# Shaping a nanobody against a MoaD/ThiS family protein

A glutamate sits at the end of a short helical turn on our target, a MoaD/ThiS family protein from a Candidatus Bathyarchaeota archaeon. Its side chain offers both a negatively charged tip and a short hydrocarbon stem. Around it lie asparagines, leucines and a valine, making a surface that is part polar and part greasy.

The target sequence is: MELSSGSLSGDPMPIRVRVLLLGTFREASGRGEVELRLSTPKATVADVVGELVRAMGERLRRELIDPLSGTPLPTALILLNGVEINNLEGLETEILDGDTLTLLPVVHGG

The binder is a nanobody, and it starts as: DVQLQASGGGSVQAGGSLRLSCVASQNISSFKYMGWYRQVPGSQRERVALILPNGPAYAGSVEGRFTISRDNAKNSIYLQMNNLKPEDSAVYYCRANSSGNYWGQGTQVTVSS

Predicted complex (target, then binder):
């Protein structure tokens, strides 16, 4: 827990979030983990997903983002520090510096 | 509206213990979740511990040292903080999520080396 780096007078501290990509998301992105830095005073899970798909490319976007809803909810189980976001504020759940977000594909039997 | 009253902060030497309490103005059994957050001036607020219907969740920096608990009869949650370190010094806030997000006023914890 070292929050001393990167803080400057008048500048917002970046939010660092570790994103774990499992299953087909790992395959589509080519990696199982990425650290994102969001230069904003406040961020939500939705913001992290948006930055993730922008950073990781179209293959991940097609796997993660449901084309009808435009969200990852139909395709992914999303955990914030091990807690499913539906138990929090869903996509509007606030992301704090040092959080870990886990994306696991939802598998349907058919 | 939900009112939250946090208490139990204070000064303690490293290695000591403190117990924080947060009392809600209404029945906490209906809340979606409650939790404890902390903030050092000049830093972002940190999520410390949550208590959810399926159990507690902790920040890695406090796991094994802090325990969150709930007493529905007293409309209260608690944070037992053991083996305190100087880096645990902060203002601690309780939070409740129900039909909205509610915050307590905070209680200061100071751990001296």
């Amino acid at each position: 827990m070292e929050l001393s780096s990167g803080s400057l007078s008048g500048d917002p501290m970046p939010i660092r979030v570790r994103v774990l990509l499992l299953g087909t998301f790992r395959e589509a992105s080519g990696r199982g983990e990425v650290e994102l830095r969001l230069s904003t005073p406040k961020a939500t899970v939705a913001d992290v997903v948006g930055e993730l798909v922008r950073a990781m490319g179209e293959r991940l976007r097609r796997e993660l983002i449901d084309p009808l809803s435009g969200t990852p909810l139909p395709t992914a189980l999303i955990l914030l520090n091990g807690v499913e976001i539906n138990n929090l504020e869903g996509l509007e759940t606030e992301i704090l510096d040092g959080d870990t977000l886990t994306l696991l594909p939802v598998v349907h039997g058919g | 509206d939900v009112q939250l009253q946090a208490s139990g902060g204070g000064s303690v030497q490293a290695g000591g213990s403190l117990r924080l309490s947060c009392v809600a103005s209404q029945n906490i059994s209906s809340f979606k979740y409650m939790g404890w957050y902390r903030q050092v001036p000049g830093s972002q607020r940190e999520r410390v511990a949550l208590i959810l219907p399926n159990g507690p969740a902790y920040a890695g920096s406090v796991e094994g040292r802090f325990t969150i608990s709930r007493d529905n009869a007293k409309n209260s949650i608690y944070l037992q903080m053991n083996n305190l370190k100087p880096e645990d010094s902060a203002v601690y806030y309780c939070r409740a999520n129900s039909s909205g997000n509610y915050w307590g006023q905070g209680t200061q914890v100071t751990v001296s080396s």

Residues are numbered sequentially along each chain, not by an antibody scheme. Every structure and binding effect described here is a computed prediction rather than a measurement. Each variant is made from the running best and compared with it, beginning with the starting design, which has no reliably predicted position on the target.

## The CDR3 loop

The first mutation is Arg95His, at the base of the binder's CDR3. With the starting complex so uncertain, no contacts can be assigned to the arginine. The Arg95His variant is predicted to show weaker binding than the running best. It has no dependable binding mode either, so there is no structural explanation to offer, and Arg95 stays.

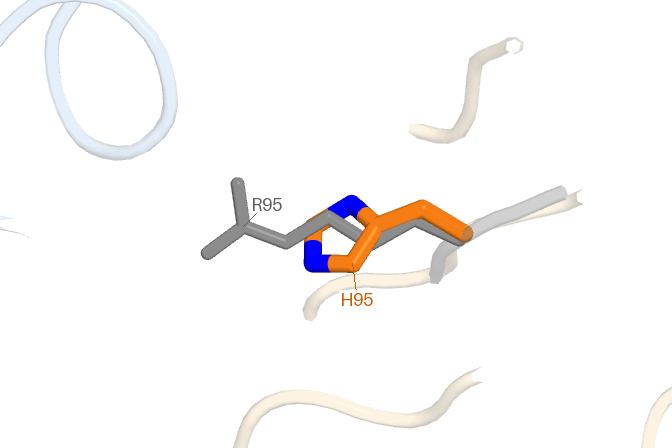
Arg95His on the binder, with the old side chain in gray and the new one in orange; target residues are blue in these close-ups, but none is near enough to appear here. Only one of the repeated predictions is pictured each time, with dashes for its possible hydrogen bonds; the text counts only contacts that most of the models share.

Further along the loop comes Asn101His, again at a residue whose contacts are unknown. For Asn101His, predicted binding to the target is higher, and this becomes the running best. The nanobody now has a defined position on the target, although His101 makes no consistent contact with it. The histidine may act indirectly, perhaps through the shape of the loop.

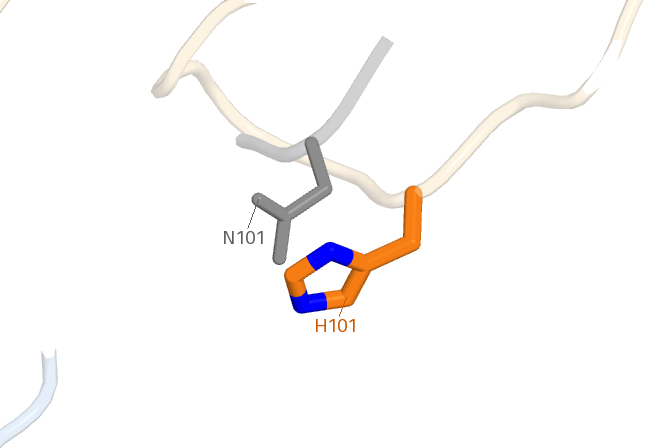
Asn101His on the binder, with no target residue near enough to draw.

## CDR1 and the target's helical turn

The binder's Tyr33, in CDR1, rests against the target's Leu88 and Glu89 and hydrogen-bonds to Glu89, the glutamate we opened with. Tyr33Phe keeps the ring and removes the hydroxyl. Relative to the running best, it is expected to be very detrimental to binding. The variant can no longer be placed on the target with confidence. Since only the hydroxyl differs, the hydrogen bond to Glu89 looks important, and the tyrosine is kept.

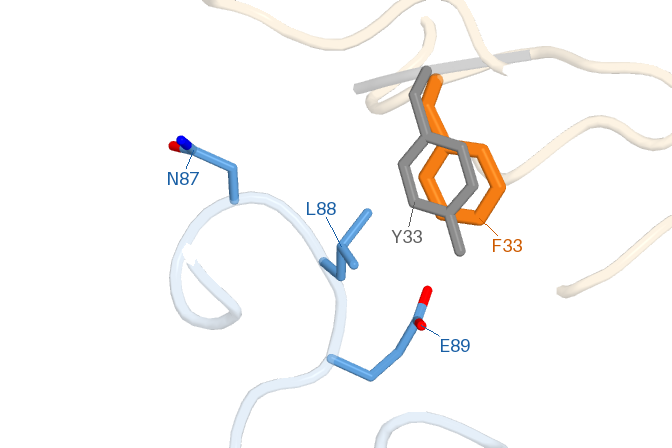
Tyr33Phe beside the target's Asn87, Leu88 and Glu89.

Tyr33Gly removes the whole side chain that meets Leu88 and Glu89. If this mutation were made, the prediction is that binding would be severely compromised. Again no reliable complex emerges. Glycine supplies neither a packing surface nor a side-chain hydrogen bond, and it may also loosen the backbone.

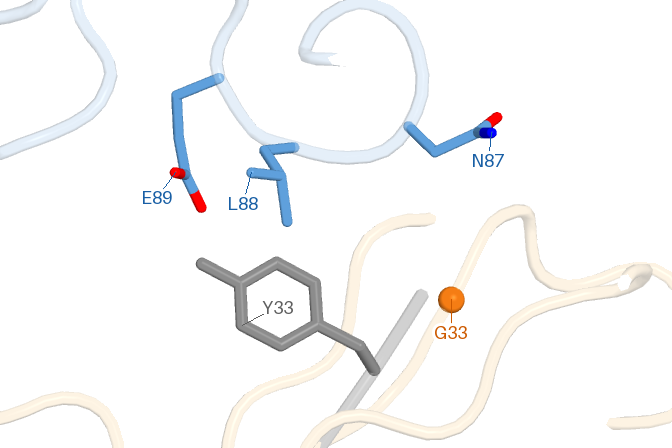
Tyr33Gly with the target's Asn87, Leu88 and Glu89.

Tyr33Arg puts a positive charge where the tyrosine touches Leu88 and the acidic Glu89. Computed binding places it far below the running best, with no trustworthy docking position. An opposite charge is apparently not enough, perhaps because a long, flexible arginine cannot reproduce the geometry of a flat ring with a donor at its tip. Tyr33 remains.

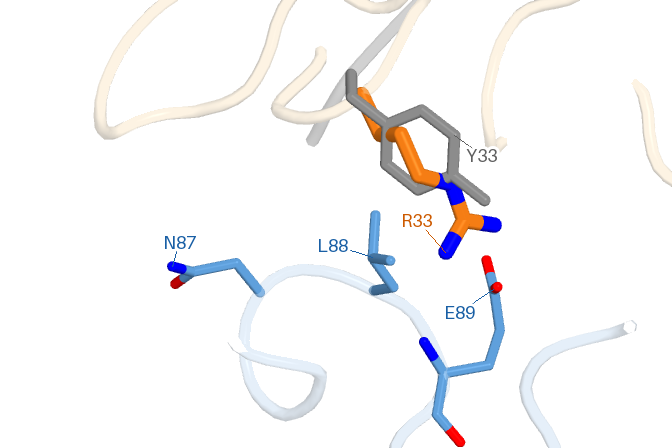
Tyr33Arg near the target's Asn87, Leu88 and Glu89.

## CDR2 and its neighbors on the target

In the binder's CDR2, Tyr58 only grazes Asn81, a loop residue of the target. The mutation here is Tyr58Trp. This variant is predicted to show much stronger binding than the running best, and it is carried forward. Trp58 lies against Asn81, probably because its larger ring system spans a gap that tyrosine leaves open. Elsewhere, the binder's Gln44 gains a hydrogen bond to the backbone of the target's Pro14, so the benefit may not be entirely local.

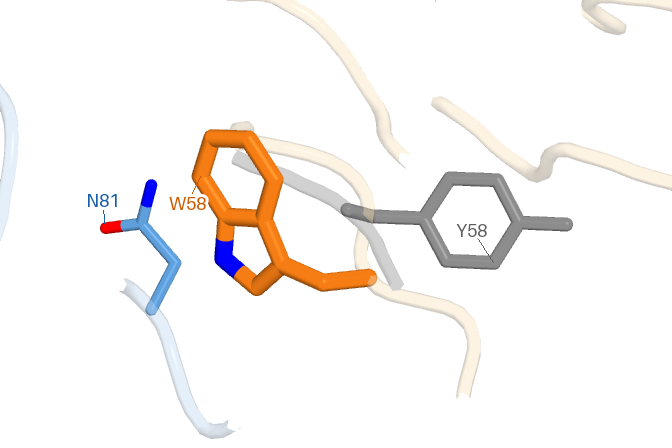
Tyr58Trp next to the target's Asn81.

Leu52Ala and Trp58Ile come together, shrinking both the CDR2 leucine that sits against the target's Val83 and Asn87 and the tryptophan on Asn81. For this pair, predicted binding is far lower, and the mutations are dropped. The position of the nanobody becomes uncertain. Lost packing surface is a plausible cause, but this variant cannot tell us which mutation is responsible.

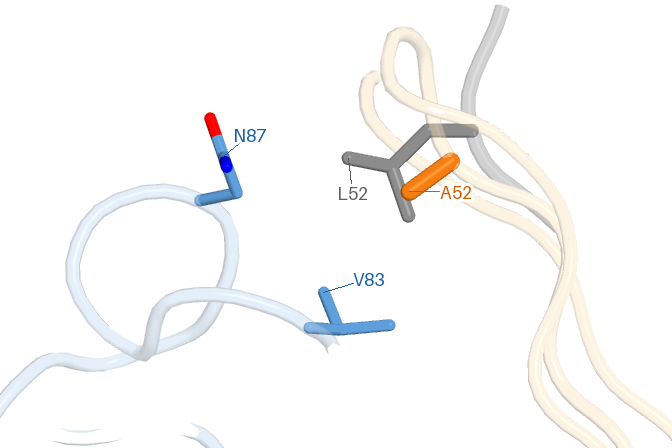
Leu52Ala, one of the paired mutations, with the target's Val83 and Asn87.

## Where CDR1 and CDR2 meet the turn

Tyr33Arg returns, now with Trp58 in place, and again replaces the ring that contacts the target's Leu88 and Glu89. Relative to the running best, it is modelled as highly detrimental to binding. As before, no convincing complex forms. The change at position 58 does not seem to make the tyrosine any more dispensable.

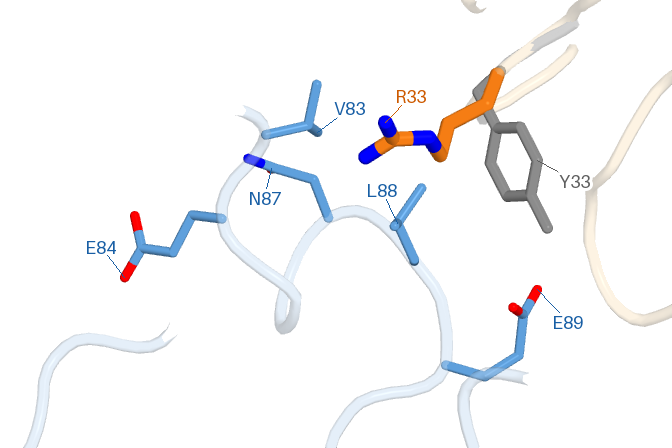
Tyr33Arg among the target's Val83, Glu84, Asn87, Leu88 and Glu89.

Leu52Arg swaps the binder's leucine on Val83 and Asn87 for a longer, charged residue. If it were made, we would expect binding to be badly compromised. The model cannot settle on a binding mode. Pressing a charge against a valine, without an acidic partner to repay the loss of water, is costly and may be the problem here. Leu52 stays.

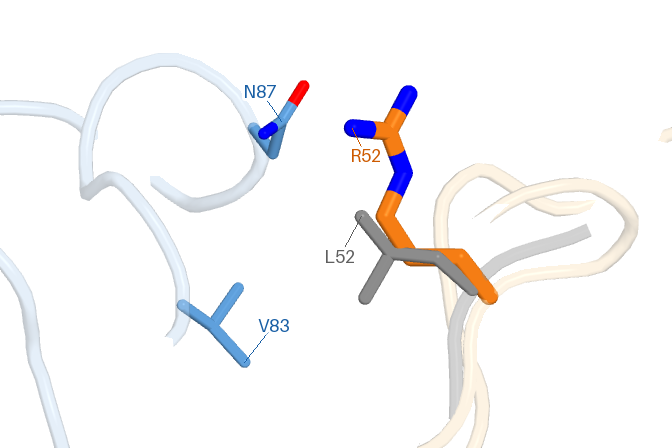
Leu52Arg facing the target's Val83 and Asn87.

## CDR3 around Glu89

Arg95His is tried again, this time in a binder carrying Trp58 and His101, where Arg95 has no persistent contact with the target. The prediction places it above the running best, and His95 is adopted. The histidine has no persistent contact either, so the interface does not explain the gain. The same mutation was unfavorable in the starting design, a reminder that a result belongs to the background in which it is obtained.

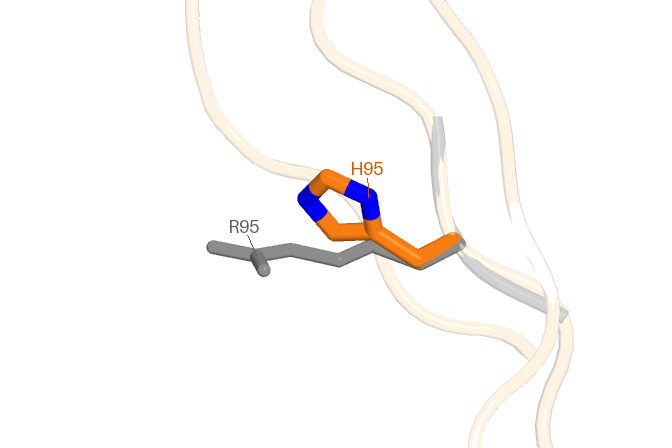
Arg95His on the binder, with no target residue in drawing range.

Gly100Asp adds a negative charge at a CDR3 position that does not reliably touch the target. The variant is expected to show binding on par with the running best, and it is not kept. Asp100 also makes no lasting contact, which may be why it is tolerated.

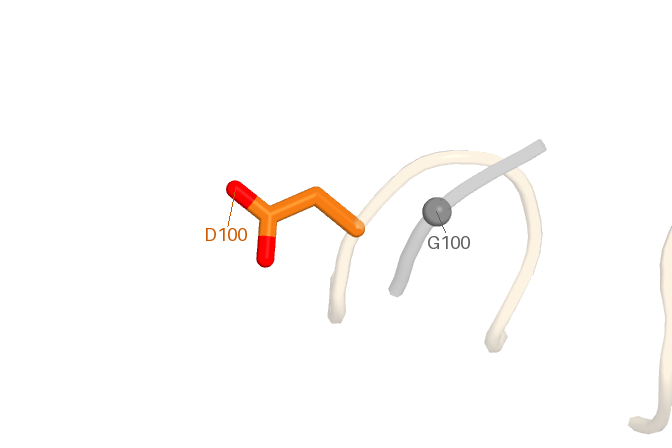
Gly100Asp on the binder, without any target residue close enough to show.

The next variant pairs Gly100Asp with His101Asn. The binder's Gly100 has no regular partner, while His101 by now leans on the target's Glu89 and hydrogen-bonds to it. For this pair, predicted binding is roughly steady, and the running best is unchanged.

Asp100 stays out of contact, and Asn101 only brushes Glu89. However, the binder's Asn97 now packs against Glu89, and its Lys32 gains a hydrogen bond to the backbone of the target's Asn86. These contacts may offset what the histidine provided.

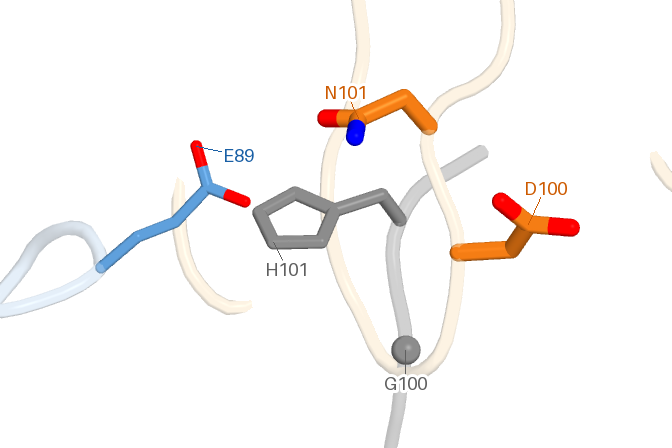
His101Asn and Gly100Asp with the target's Glu89.

## Side chains along the helical turn

Tyr33Val puts a small, branched hydrophobe in place of the binder's tyrosine, which still contacts Leu88 and hydrogen-bonds to Glu89. It is predicted to be very detrimental to binding compared with the running best, and it is discarded.

This time the complex is defined well enough to show what goes missing. Val33 still touches Leu88 but no longer reaches Glu89. The neighboring binder residue, Lys32, loses its packing against Asn87 and its hydrogen bond to the Leu88 backbone. Tyr33 therefore seems both to hold the glutamate and to help seat CDR1 on the turn.

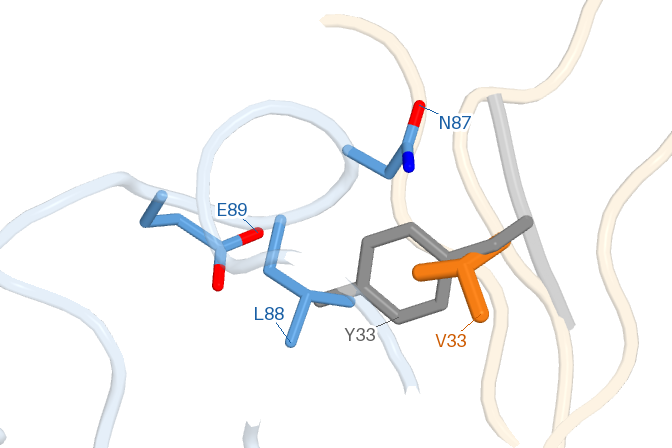
Tyr33Val against the target's Asn87, Leu88 and Glu89.

Trp58Ser and Asn97Phe are introduced together. The binder's Trp58 lies on Asn81, and its Asn97, in CDR3, hydrogen-bonds to Glu89. With both mutations made, binding is predicted to improve, and the pair enters the running best.

Ser58 has no stable contact with the target, while Phe97 packs against Glu89 instead of hydrogen-bonding to it. Lys32 gains the hydrogen bond to the Asn86 backbone, and His101 gives up its packing on Glu89. This variant alone cannot divide the credit between the mutations.

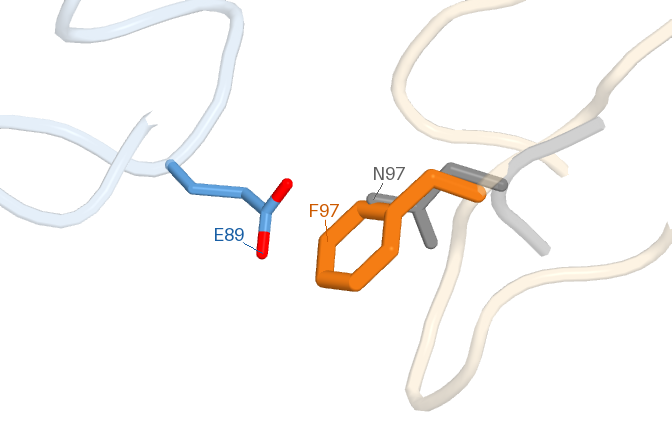
Asn97Phe, one of the paired mutations, beside the target's Glu89.

Phe97Asn reverses just the CDR3 mutation, removing the ring from Glu89 while leaving Ser58. Computed binding puts it far below the running best, so Phe97 stays. Asn97 recovers its hydrogen bond to Glu89, but Lys32 loses its bond to the Asn86 backbone.

This isolates the phenylalanine as valuable, at least alongside Ser58. With Tyr33 and His101 already hydrogen-bonding to the glutamate, a ring that covers its side chain may be worth more than another donor.

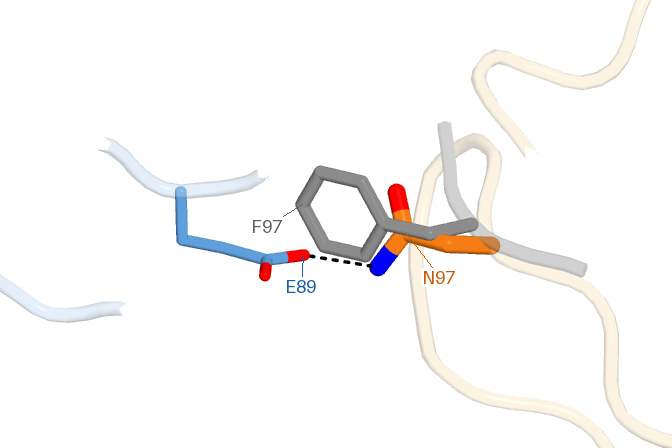
Phe97Asn with the target's Glu89.

The binder's Lys32 hydrogen-bonds to the backbones of Asn86 and Leu88 and lies along Asn87. The mutation here is Lys32Tyr. This variant is predicted to show much weaker binding than the running best, and it is set aside. No dependable complex is found. Backbone carbonyls at the end of a helix welcome a positively charged donor, and a rigid, neutral tyrosine probably cannot reach them as lysine does.

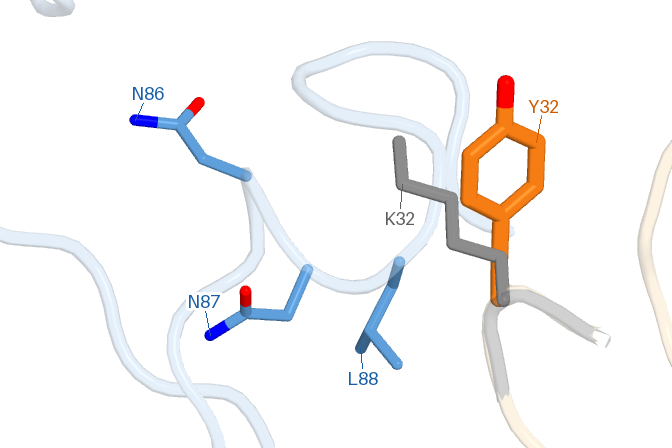
Lys32Tyr near the target's Asn86, Asn87 and Leu88.

## The Val83 patch and the Glu89 side chain

Leu52Ile changes the branching of the binder residue that rests on the target's Val83 and Asn87. For Leu52Ile, predicted binding is about steady, and leucine is retained. Isoleucine touches the same residues. Together with the alanine-containing and arginine variants, this suggests that the spot suits a medium-sized hydrophobe, with some freedom in its shape.

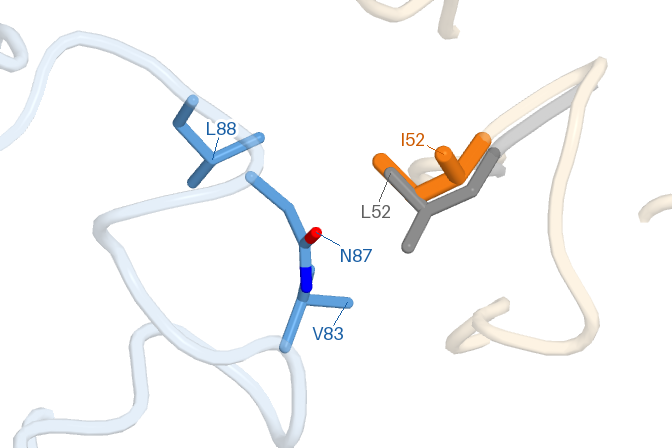
Leu52Ile with the target's Val83, Asn87 and Leu88.

His101Arg replaces the binder's histidine, which hydrogen-bonds to Glu89, with a fully charged residue. Relative to the running best, it is expected to be detrimental to binding, and His101 is kept. Arg101 does form a salt bridge with Glu89, so the contacts alone do not explain the decline. The cost of desolvating and immobilizing a long side chain may outweigh the attraction.

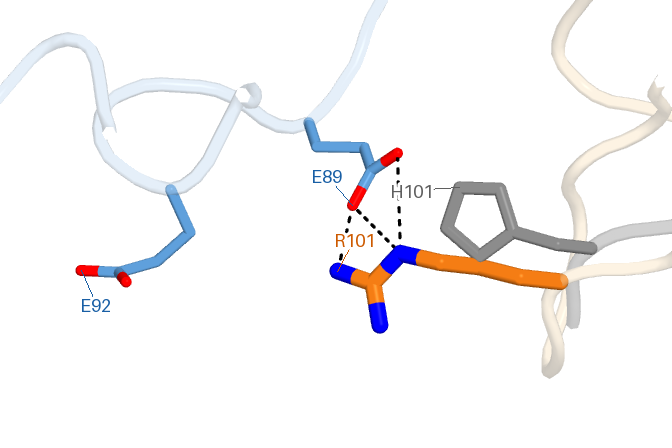
His101Arg with the target's Glu89 and Glu92.

## The whole interface

The overall best design is the one reached with Trp58Ser and Asn97Phe. It differs from the start by Tyr58Ser, Arg95His, Asn97Phe and Asn101His. Its predicted binding is far better than that of the starting design, and its interface is modelled with confidence.

Its sequence is: DVQLQASGGGSVQAGGSLRLSCVASQNISSFKYMGWYRQVPGSQRERVALILPNGPASAGSVEGRFTISRDNAKNSIYLQMNNLKPEDSAVYYCHAFSSGHYWGQGTQVTVSS

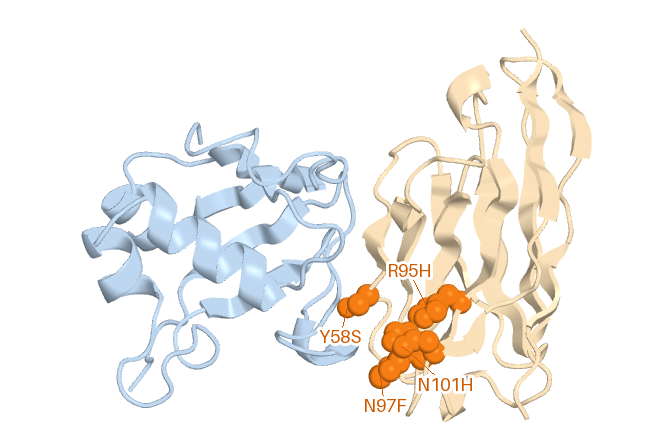
The final complex, with the target in pale blue, the binder in pale orange and the side chains that differ from the start as orange spheres.

## What this target wants

The predictions favor a binder that grips the target's helical turn from Asn86 to Glu89. On the binder, position 33 needs a tyrosine, whose ring packs there and whose hydroxyl appears to hold Glu89. Position 32 favors a lysine that can reach the backbone of the turn. An aromatic ring at 97 covers Glu89, and histidine at 101 adds a hydrogen bond, although asparagine is tolerated there in one background.

Beside the turn, leucine or isoleucine at binder position 52 suits the target's Val83 and Asn87, while Leu50 contacts Val83 and Leu88. The framework extends the modelled interface: Tyr37 and Arg47 pack against the target's Leu96, Arg45 pairs with Glu94, and Arg47 bonds to the Glu94 backbone and pairs with Asp99. Leu50 and these framework residues are never varied, so their importance is untested.

Other preferences are conditional. Tryptophan at 58 is predicted to help by reaching Asn81, yet the best design does without it, and histidine at 95 is favored only in the later background, with no direct contact.

The predictions argue against replacing Tyr33, putting tyrosine at 32 or placing a charge against Val83. They also argue against answering Glu89 with arginine simply because it is acidic. This glutamate seems best served by rings that pack around it and well-placed hydrogen bonds.